Client: The target is a DUF4294 domain-containing protein from Flavobacteriales: MTTKKTLSVFLLILSFNLYLSQEVVIKDDKVLLDGKQILKSEKINMAQYSFYTMKDDEEILMYRYMDNETPKYQDDDYYVLNFITEKIKIESTDFTKILNFMNSRKGMEKLIKWLLKERVITNEGELNPERVQIFKDKYDENITERTLR

The starting nanobody, numbered sequentially like the target, is: EVQLLESGGGLVQPGGSLRLSCAASGRTLLVNRMGWFRQAPGKGREFVATINIVTGSTYYGDSVKGRFTISRDNSKNTAYLQMNSLRAEDTAVYYCAARLVGGGVLLRSEGYIYWGQGTQVTVSS

A model of the two together, with the target as the first chain:
Amino acid sequence: MTTKKTLSVFLLILSFNLYLSQEVVIKDDKVLLDGKQILKSEKINMAQYSFYTMKDDEEILMYRYMDNETPKYQDDDYYVLNFITEKIKIESTDFTKILNFMNSRKGMEKLIKWLLKERVITNEGELNPERVQIFKDKYDENITERTLR
Amino acid sequence: EVQLLESGGGLVQPGGSLRLSCAASGRTLLVNRMGWFRQAPGKGREFVATINIVTGSTYYGDSVKGRFTISRDNSKNTAYLQMNSLRAEDTAVYYCAARLVGGGVLLRSEGYIYWGQGTQVTVSS
């Protein structure tokens, strides 16, 4: 019977996959990457979060959900990512990238994981200015300029 | 899929109060709005109230404005309808409804994808 061997191989494969996929957890106002704190977080409310560097407590990223609904028309909600130190803002309607509306902390974990994957945020919790500009070029829908804002 | 379970209906005297609850379960990740509709016998479904789960922004039907309050508790995946100063014309089956982000018109039933089975509210002396 090789059940213990099979389980051990499965646990090793599972551990390897977790390491490669980078685990992001937000707990006690801390952003943890694979257990190491890389940012501080601040939940202002369900619709707004800010993120700060460990080094200087500098605010580098703000997320905000924008309720752009009207009673007569369809749901036009979007979100804003403001890369504050880079003075770059993006607007998007693609909520599949970032949100769990019932659990904003889980949505923010997904957001940080996305920004790490795009290398917008380094593993040390700093913005990469070149990658922030590339990210804007790739994902910004420029919603407010197109909709009279 | 999303399941909605209403509770809190019942019989109440005119001028009384009642609180309805709607618990959401299942794949609620992109549910951004919950609302209440009601249907009296022989009538169409009427919009009552709606709330954006994320922002807390609300809209009310004209017949209930000032008397009813919608709220939510996202830690419980639940929306509430506090109904005060109840009148005989508030008698109806009350339905909880939910929609995904990017859905339709927020004051009409066609803008909501998921529905509860309804809870009866009867206002009678």
């Amino acid at each position: 019977m090789t059940t213990k061997k099979t389980l051990s191989v499965f646990l090793l494969i599972l551990s390897f996959n977790l390491y490669l996929s980078q685990e992001v957890v937000i707990k006690d106002d801390k952003v943890l990457l694979d257990g190491k704190q890389i940012l501080k977080s601040e939940k202002i409310n369900m619709a707004q979060y800010s993120f700060y560097t460990m080094k200087d407590d500098e605010e580098i990223l703000m997320y905000r959900y924008m309720d752009n609904e009207t009673p007569k028309y369809q749901d036009d909600d979007y979100y804003v990512l403001n890369f504050i130190t880079e003075k770059i803002k993006i607007e998007s309607t693609d909520f599949t990238k970032i949100l769990n509306f019932m659990n904003s902390r889980k949505g923010m974990e997904k957001l940080i994981k996305w920004l790490l994957k795009e290398r917008v945020i380094t593993n040390e919790g700093e913005l990469n200015p070149e990658r922030v500009q590339i990210f804007k070029d790739k994902y910004d829908e420029n919603i407010t300029e197109r909709t009279l804002r | 899929e999303v399941q909605l379970l209403e509770s809190g209906g019942g019989l109440v005297q005119p001028g009384g109060s009642l609180r309805l609850s709607c618990a959401a379960s299942g794949r609620t990740l992109l549910v951004n709005r919950m609302g209440w509709f009601r249907q009296a016998p022989g009538k169409g479904r009427e919009f009552v109230a709606t709330i954006n789960i994320v922002t807390g922004s609300t809209y009310y039907g004209d017949s209930v404005k000032g008397r009813f309050t919608i709220s939510r508790d996202n830690s419980k995946n639940t929306a509430y309808l506090q109904m005060n100063s109840l009148r005989a014309e508030d008698t109806a089956v009350y339905y909880c409804a939910a929609r995904l982000v990017g859905g339709g018109v927020l004051l009409r039933s066609e803008g909501y994808i998921y529905w509860g089975q309804g809870t009866q509210v009867t206002v009678s002396s």

Consultant: All structures and binding outcomes here are computed rather than measured.

Client: Does V to D at positions 101 and 105 make the nanobody a weaker binder?

Consultant: Yes, far weaker by prediction. Binder V101 lies against target F95 and F101, and binder V105 against target K72. The variant has no reliable placement, plausibly because a charge suits that aromatic patch poorly, though neither substitution is isolated.

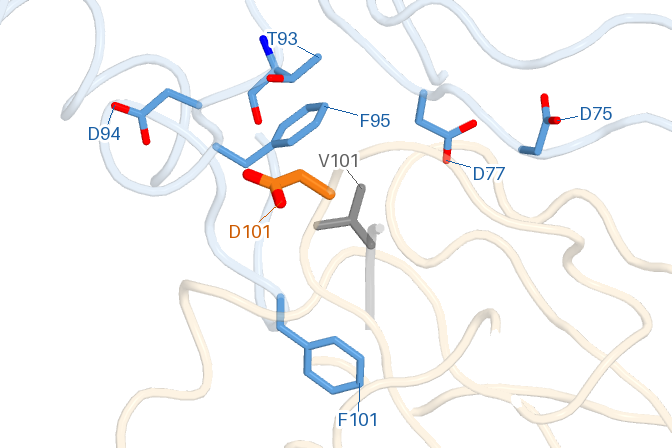
V to D at position 101 near target F95 and F101, with the old side chain gray, the new orange and target residues blue. In every panel, a dashed line is a polar contact in that particular model; some don't hold up in repeat predictions, and the text doesn't count them.

Client: Does the binder attach better with I to L at position 53 and R to E at position 99?

Consultant: No, it is predicted to attach far less well. Binder I53 touches target M102, and binder R99 forms a salt bridge with target D75. The variant's pose is uncertain, but glutamate may repel that aspartate.

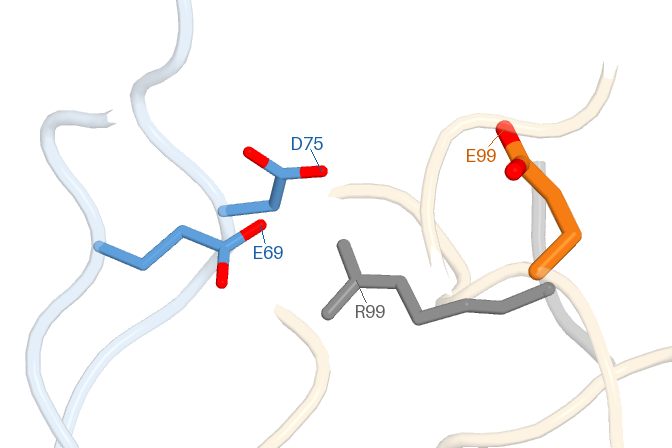
R to E at position 99, overlaid on the earlier pose, near target E69 and D75.

Client: Are L to D at position 29 and I to V at position 53 bad news for binding?

Consultant: No, the prediction is good news, and this becomes the reference, the design later rounds build on. Binder D29 keeps leucine's contact with target N100 and backbone hydrogen bond to target F101. Binder V53 retains target M102 and adds F101, perhaps fitting more snugly, though either substitution could be responsible.

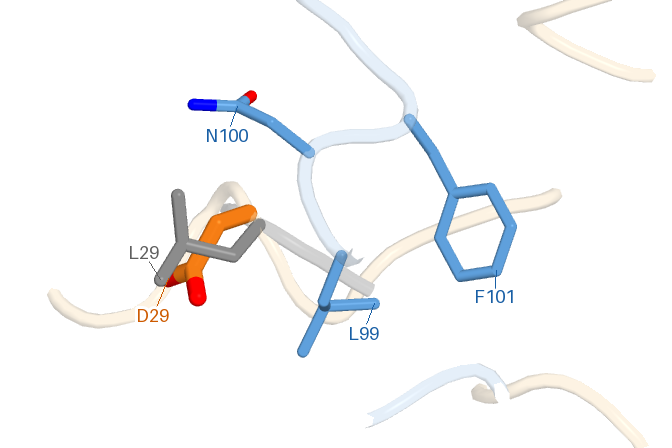
L to D at position 29 near target L99, N100 and F101.

Client: Do V to I at position 31, L to D at position 100 and L to P at position 107 weaken the interaction?

Consultant: No, the modelled interaction tightens, giving a new reference. Binder I31 keeps target M102, binder position 100 still lacks a steady partner, and position 107 trades target P71 for Y73. Binder R33 gains bonds to target Q74 and D77, possibly outweighing packing lost elsewhere.

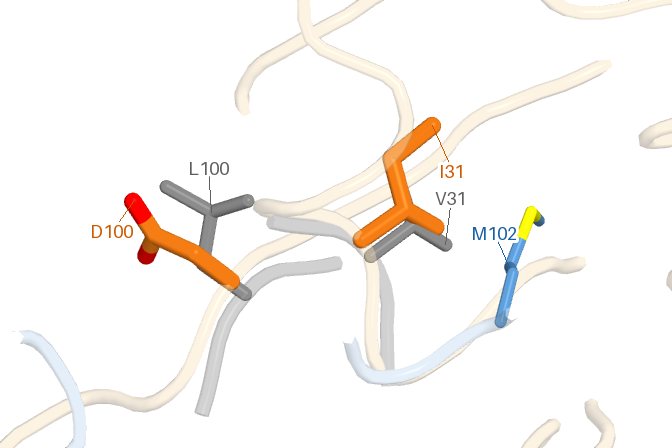
V to I at position 31 and L to D at position 100, with target M102.

Client: Do G to A at position 103 and L to N at position 106 make a weaker binder?

Consultant: Yes, a weaker one is predicted. Binder position 103 stays marginal, while N106 loses leucine's backbone hydrogen bond to target Q74, which suggests a shifted loop.

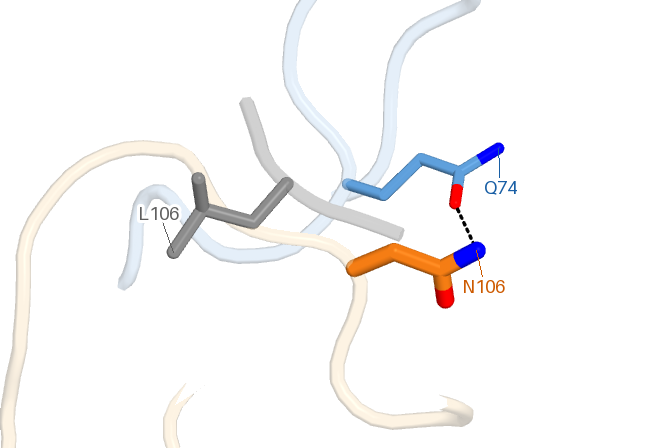
L to N at position 106 near target Q74.

Client: Is attachment better after L to M at position 30 and G to Y at position 104?

Consultant: No, predicted attachment is poorer. Binder M30 settles against target L99, but binder Y104 loses glycine's backbone hydrogen bond to target D76, and binder V53 leaves target F101. The loop may accommodate a bulky ring poorly.

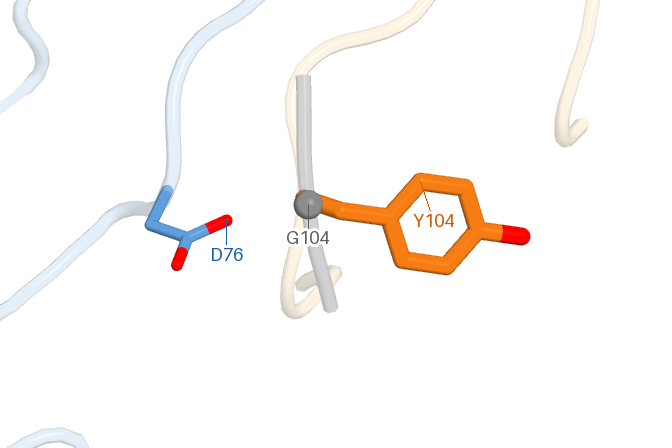
G to Y at position 104 near target D76.

Client: Are Y to N at position 59, G to P at position 102 and R to K at position 108 bad news?

Consultant: Yes, bad news for predicted binding. Binder R108 forms a salt bridge with target E69 and hydrogen bonds along the target's T70 to K72 backbone, whereas lysine only grazes E69 and Q74. Binder position 59 trades target P71 and K72 for a hydrogen bond to E69, and binder position 102 stays peripheral. Arginine's branched head may matter beyond its charge.

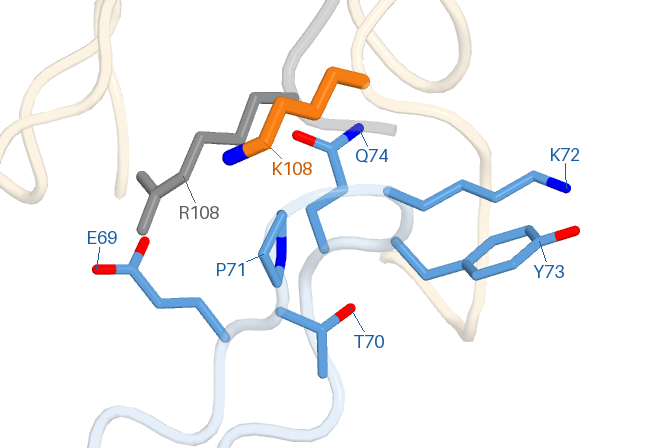
R to K at position 108 beside target E69 through Q74.

Client: Do T to D at position 28 and E to R at position 110 weaken the interaction?

Consultant: Yes, greatly, in the prediction. Binder position 28 still just brushes target M102, while binder R110 loses glutamate's backbone hydrogen bond to target Q74. Binder I31, V53 and G104 also lose contacts, suggesting a wider disturbance.

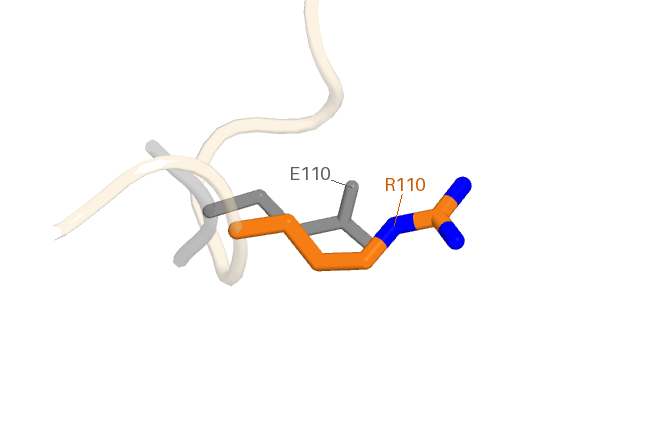
E to R at position 110, with no target residue close enough to draw.

Client: Is the binder weaker with R to K at position 99, G to I at position 102 and L to I at position 106?

Consultant: Yes, it is computed to be weaker. Binder positions 99 and 106 both move from target Q74 to D75, gaining a salt bridge and losing a backbone hydrogen bond respectively. Binder I102 finds no steady partner, and binder T55 loses its hydrogen bond to target D67. The losses apparently dominate.

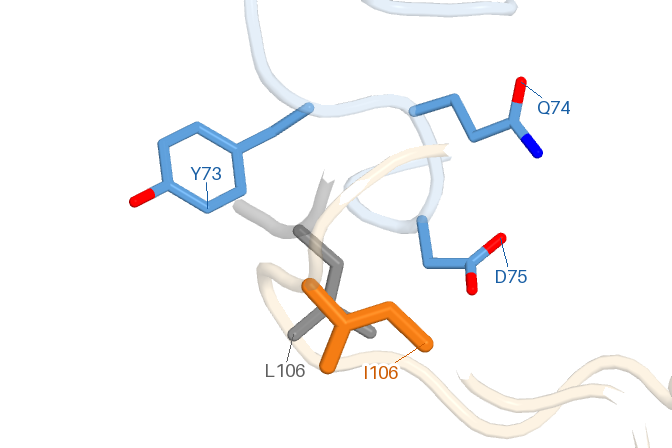
L to I at position 106 near target Y73, Q74 and D75.

Client: Does it attach better after R to K at position 33 and S to A at position 57?

Consultant: No, about as before by prediction, so the reference stays. Binder K33 keeps salt bridges to target E69 and D77 but gives up D67 and Q74, while binder position 57 remains marginal. A positive charge may be enough at position 33.

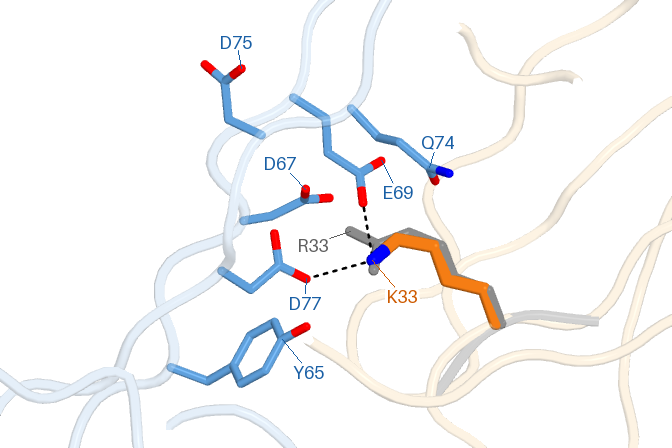
R to K at position 33 near target D67, E69, Q74 and D77.

Client: Are Y to D at position 59 and R to L at position 99 bad news?

Consultant: Yes, the prediction is bad news. Binder D59 loses tyrosine's packing against target P71 and K72, and binder L99 only skims target D75 where arginine touched Q74. Both substitutions also make the binder more negative, probably unhelpful beside an acidic loop.

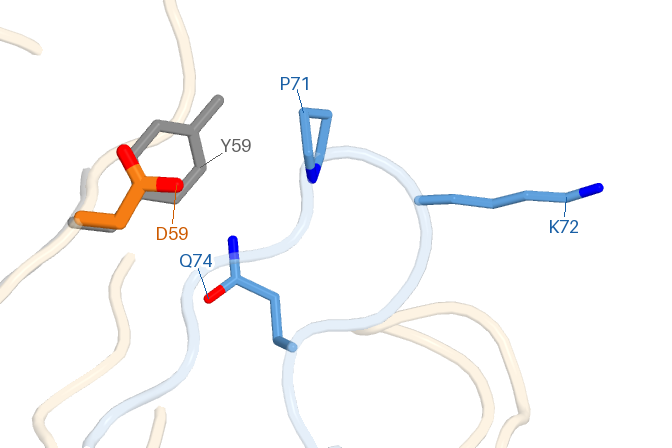
Y to D at position 59 near target P71, K72 and Q74.

Client: Do D to L at position 29, I to Y at position 31 and L to N at position 106 weaken the interaction?

Consultant: Yes, the predicted interaction weakens sharply. In the reference, these positions meet target N100 and F101, M102, and Q74 respectively; the variant cannot be placed confidently. Tyrosine might crowd target M102, but asparagine at 106 also features in an earlier losing round.

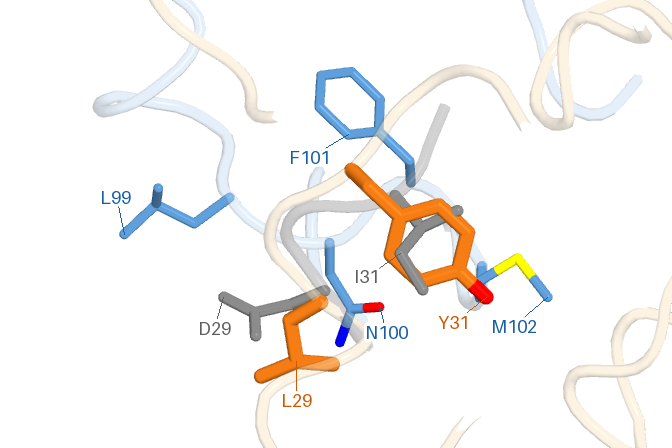
D to L at position 29 and I to Y at position 31 beside target L99 through M102.

Client: Do N to S at position 52 and Y to R at position 59 make a weaker binder?

Consultant: Yes, a much weaker one is expected. Binder N52 hydrogen-bonds to target Y65 and D67, and binder Y59 rests against target P71 and K72. Serine may be too short for those bonds, though there is no dependable pose to confirm it.

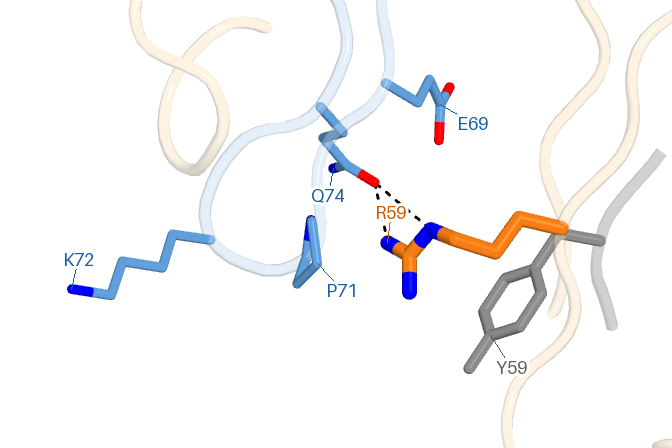
Y to R at position 59 near target E69, P71 and K72.

Client: Is attachment better with S to P at position 57 and G to S at position 102?

Consultant: No, modelled attachment is far poorer. Both original residues make only glancing contact, as does binder P57. Binder S102 gains a hydrogen bond to target D75, while binder V53 and V105 lose packing. These contacts hardly explain so large a drop.

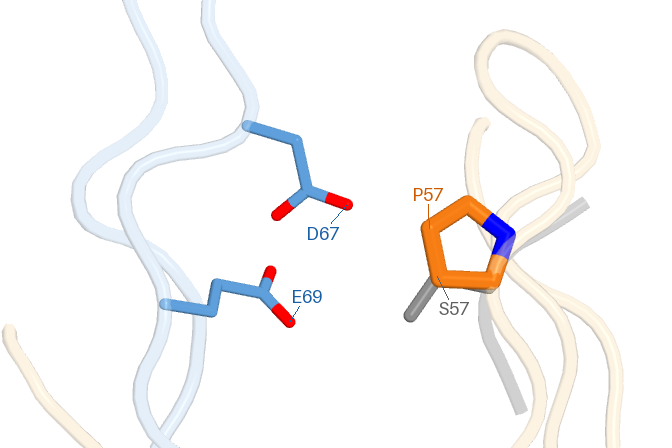
S to P at position 57 near target D67 and E69.

Client: Are R to E at position 99, L to F at position 106 and R to Y at position 108 bad news?

Consultant: Yes, very bad news for predicted binding. All three reference residues contact target Q74, and binder R108 also pairs with target E69. No trustworthy pose emerges, plausibly because two positive charges vanish and a negative one appears beside target acids.

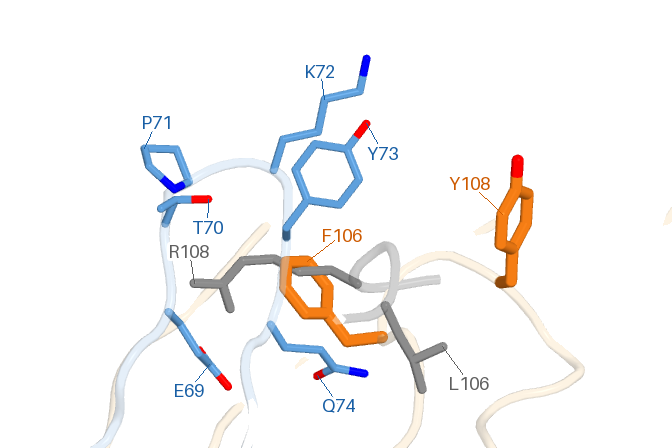
R to Y at position 108 and L to F at position 106, overlaid on the earlier pose, beside target E69 through Q74.

Client: Do V to P at position 105 and P to V at position 107 weaken the interaction?

Consultant: No, the predicted interaction tightens, and this becomes the reference. Binder position 105 shifts from target Y73 and D75 to K72 and Y73, and position 107 from target Y73 to K72. Binder G103 gains a backbone hydrogen bond to target Q74, while binder R33 exchanges target E69 and Q74 for D75. Moving the proline may reshape the loop favorably.

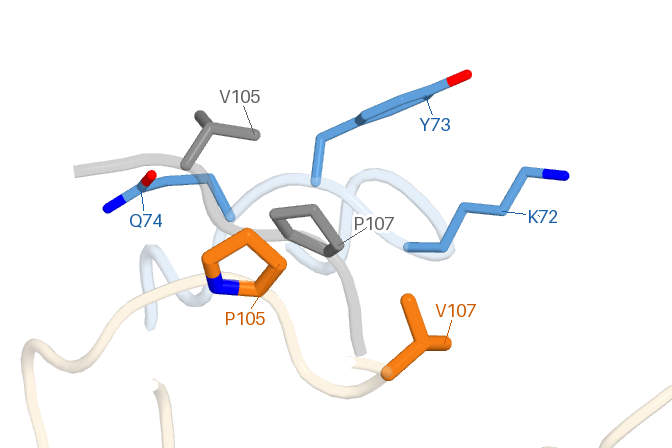
V to P at position 105 and P to V at position 107 near target K72, Y73 and Q74, with the old binder overlaid on the new pose.

Client: Which design is best overall?

Consultant: This latest reference, carrying D29, I31, V53, D100, P105 and V107, is predicted to bind far better than the start, with moderate confidence in its interface: EVQLLESGGGLVQPGGSLRLSCAASGRTDLINRMGWFRQAPGKGREFVATINVVTGSTYYGDSVKGRFTISRDNSKNTAYLQMNSLRAEDTAVYYCAARDVGGGPLVRSEGYIYWGQGTQVTVSS

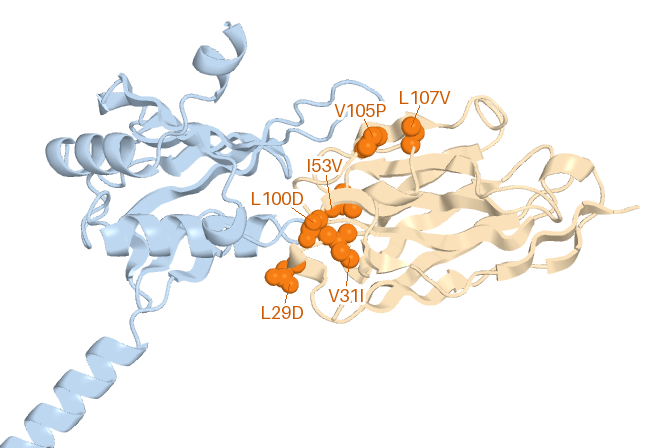
The final complex, with the target pale blue, the binder pale orange and side chains that differ from the start as orange spheres.

Client: What does this target want from a binder?

Consultant: The predictions favor compact hydrophobic side chains at binder positions 31, 53, 54 and 101, covering target F95, F101 and M102, and asparagines at 32 and 52 for hydrogen bonds. Facing the target's acidic D67 to D77 stretch, they favor a positive charge at binder position 33 and keeping arginine at 99 and 108, although R108 has no steady contact in the final model. Binder P105 and V107 together suit target K72 and Y73.

They disfavor acids at binder positions 99 and 101, a large ring at 31, and replacing binder Y59, L106 or the glycines at 102 to 104. Every round combines substitutions, so each single-position preference remains an inference.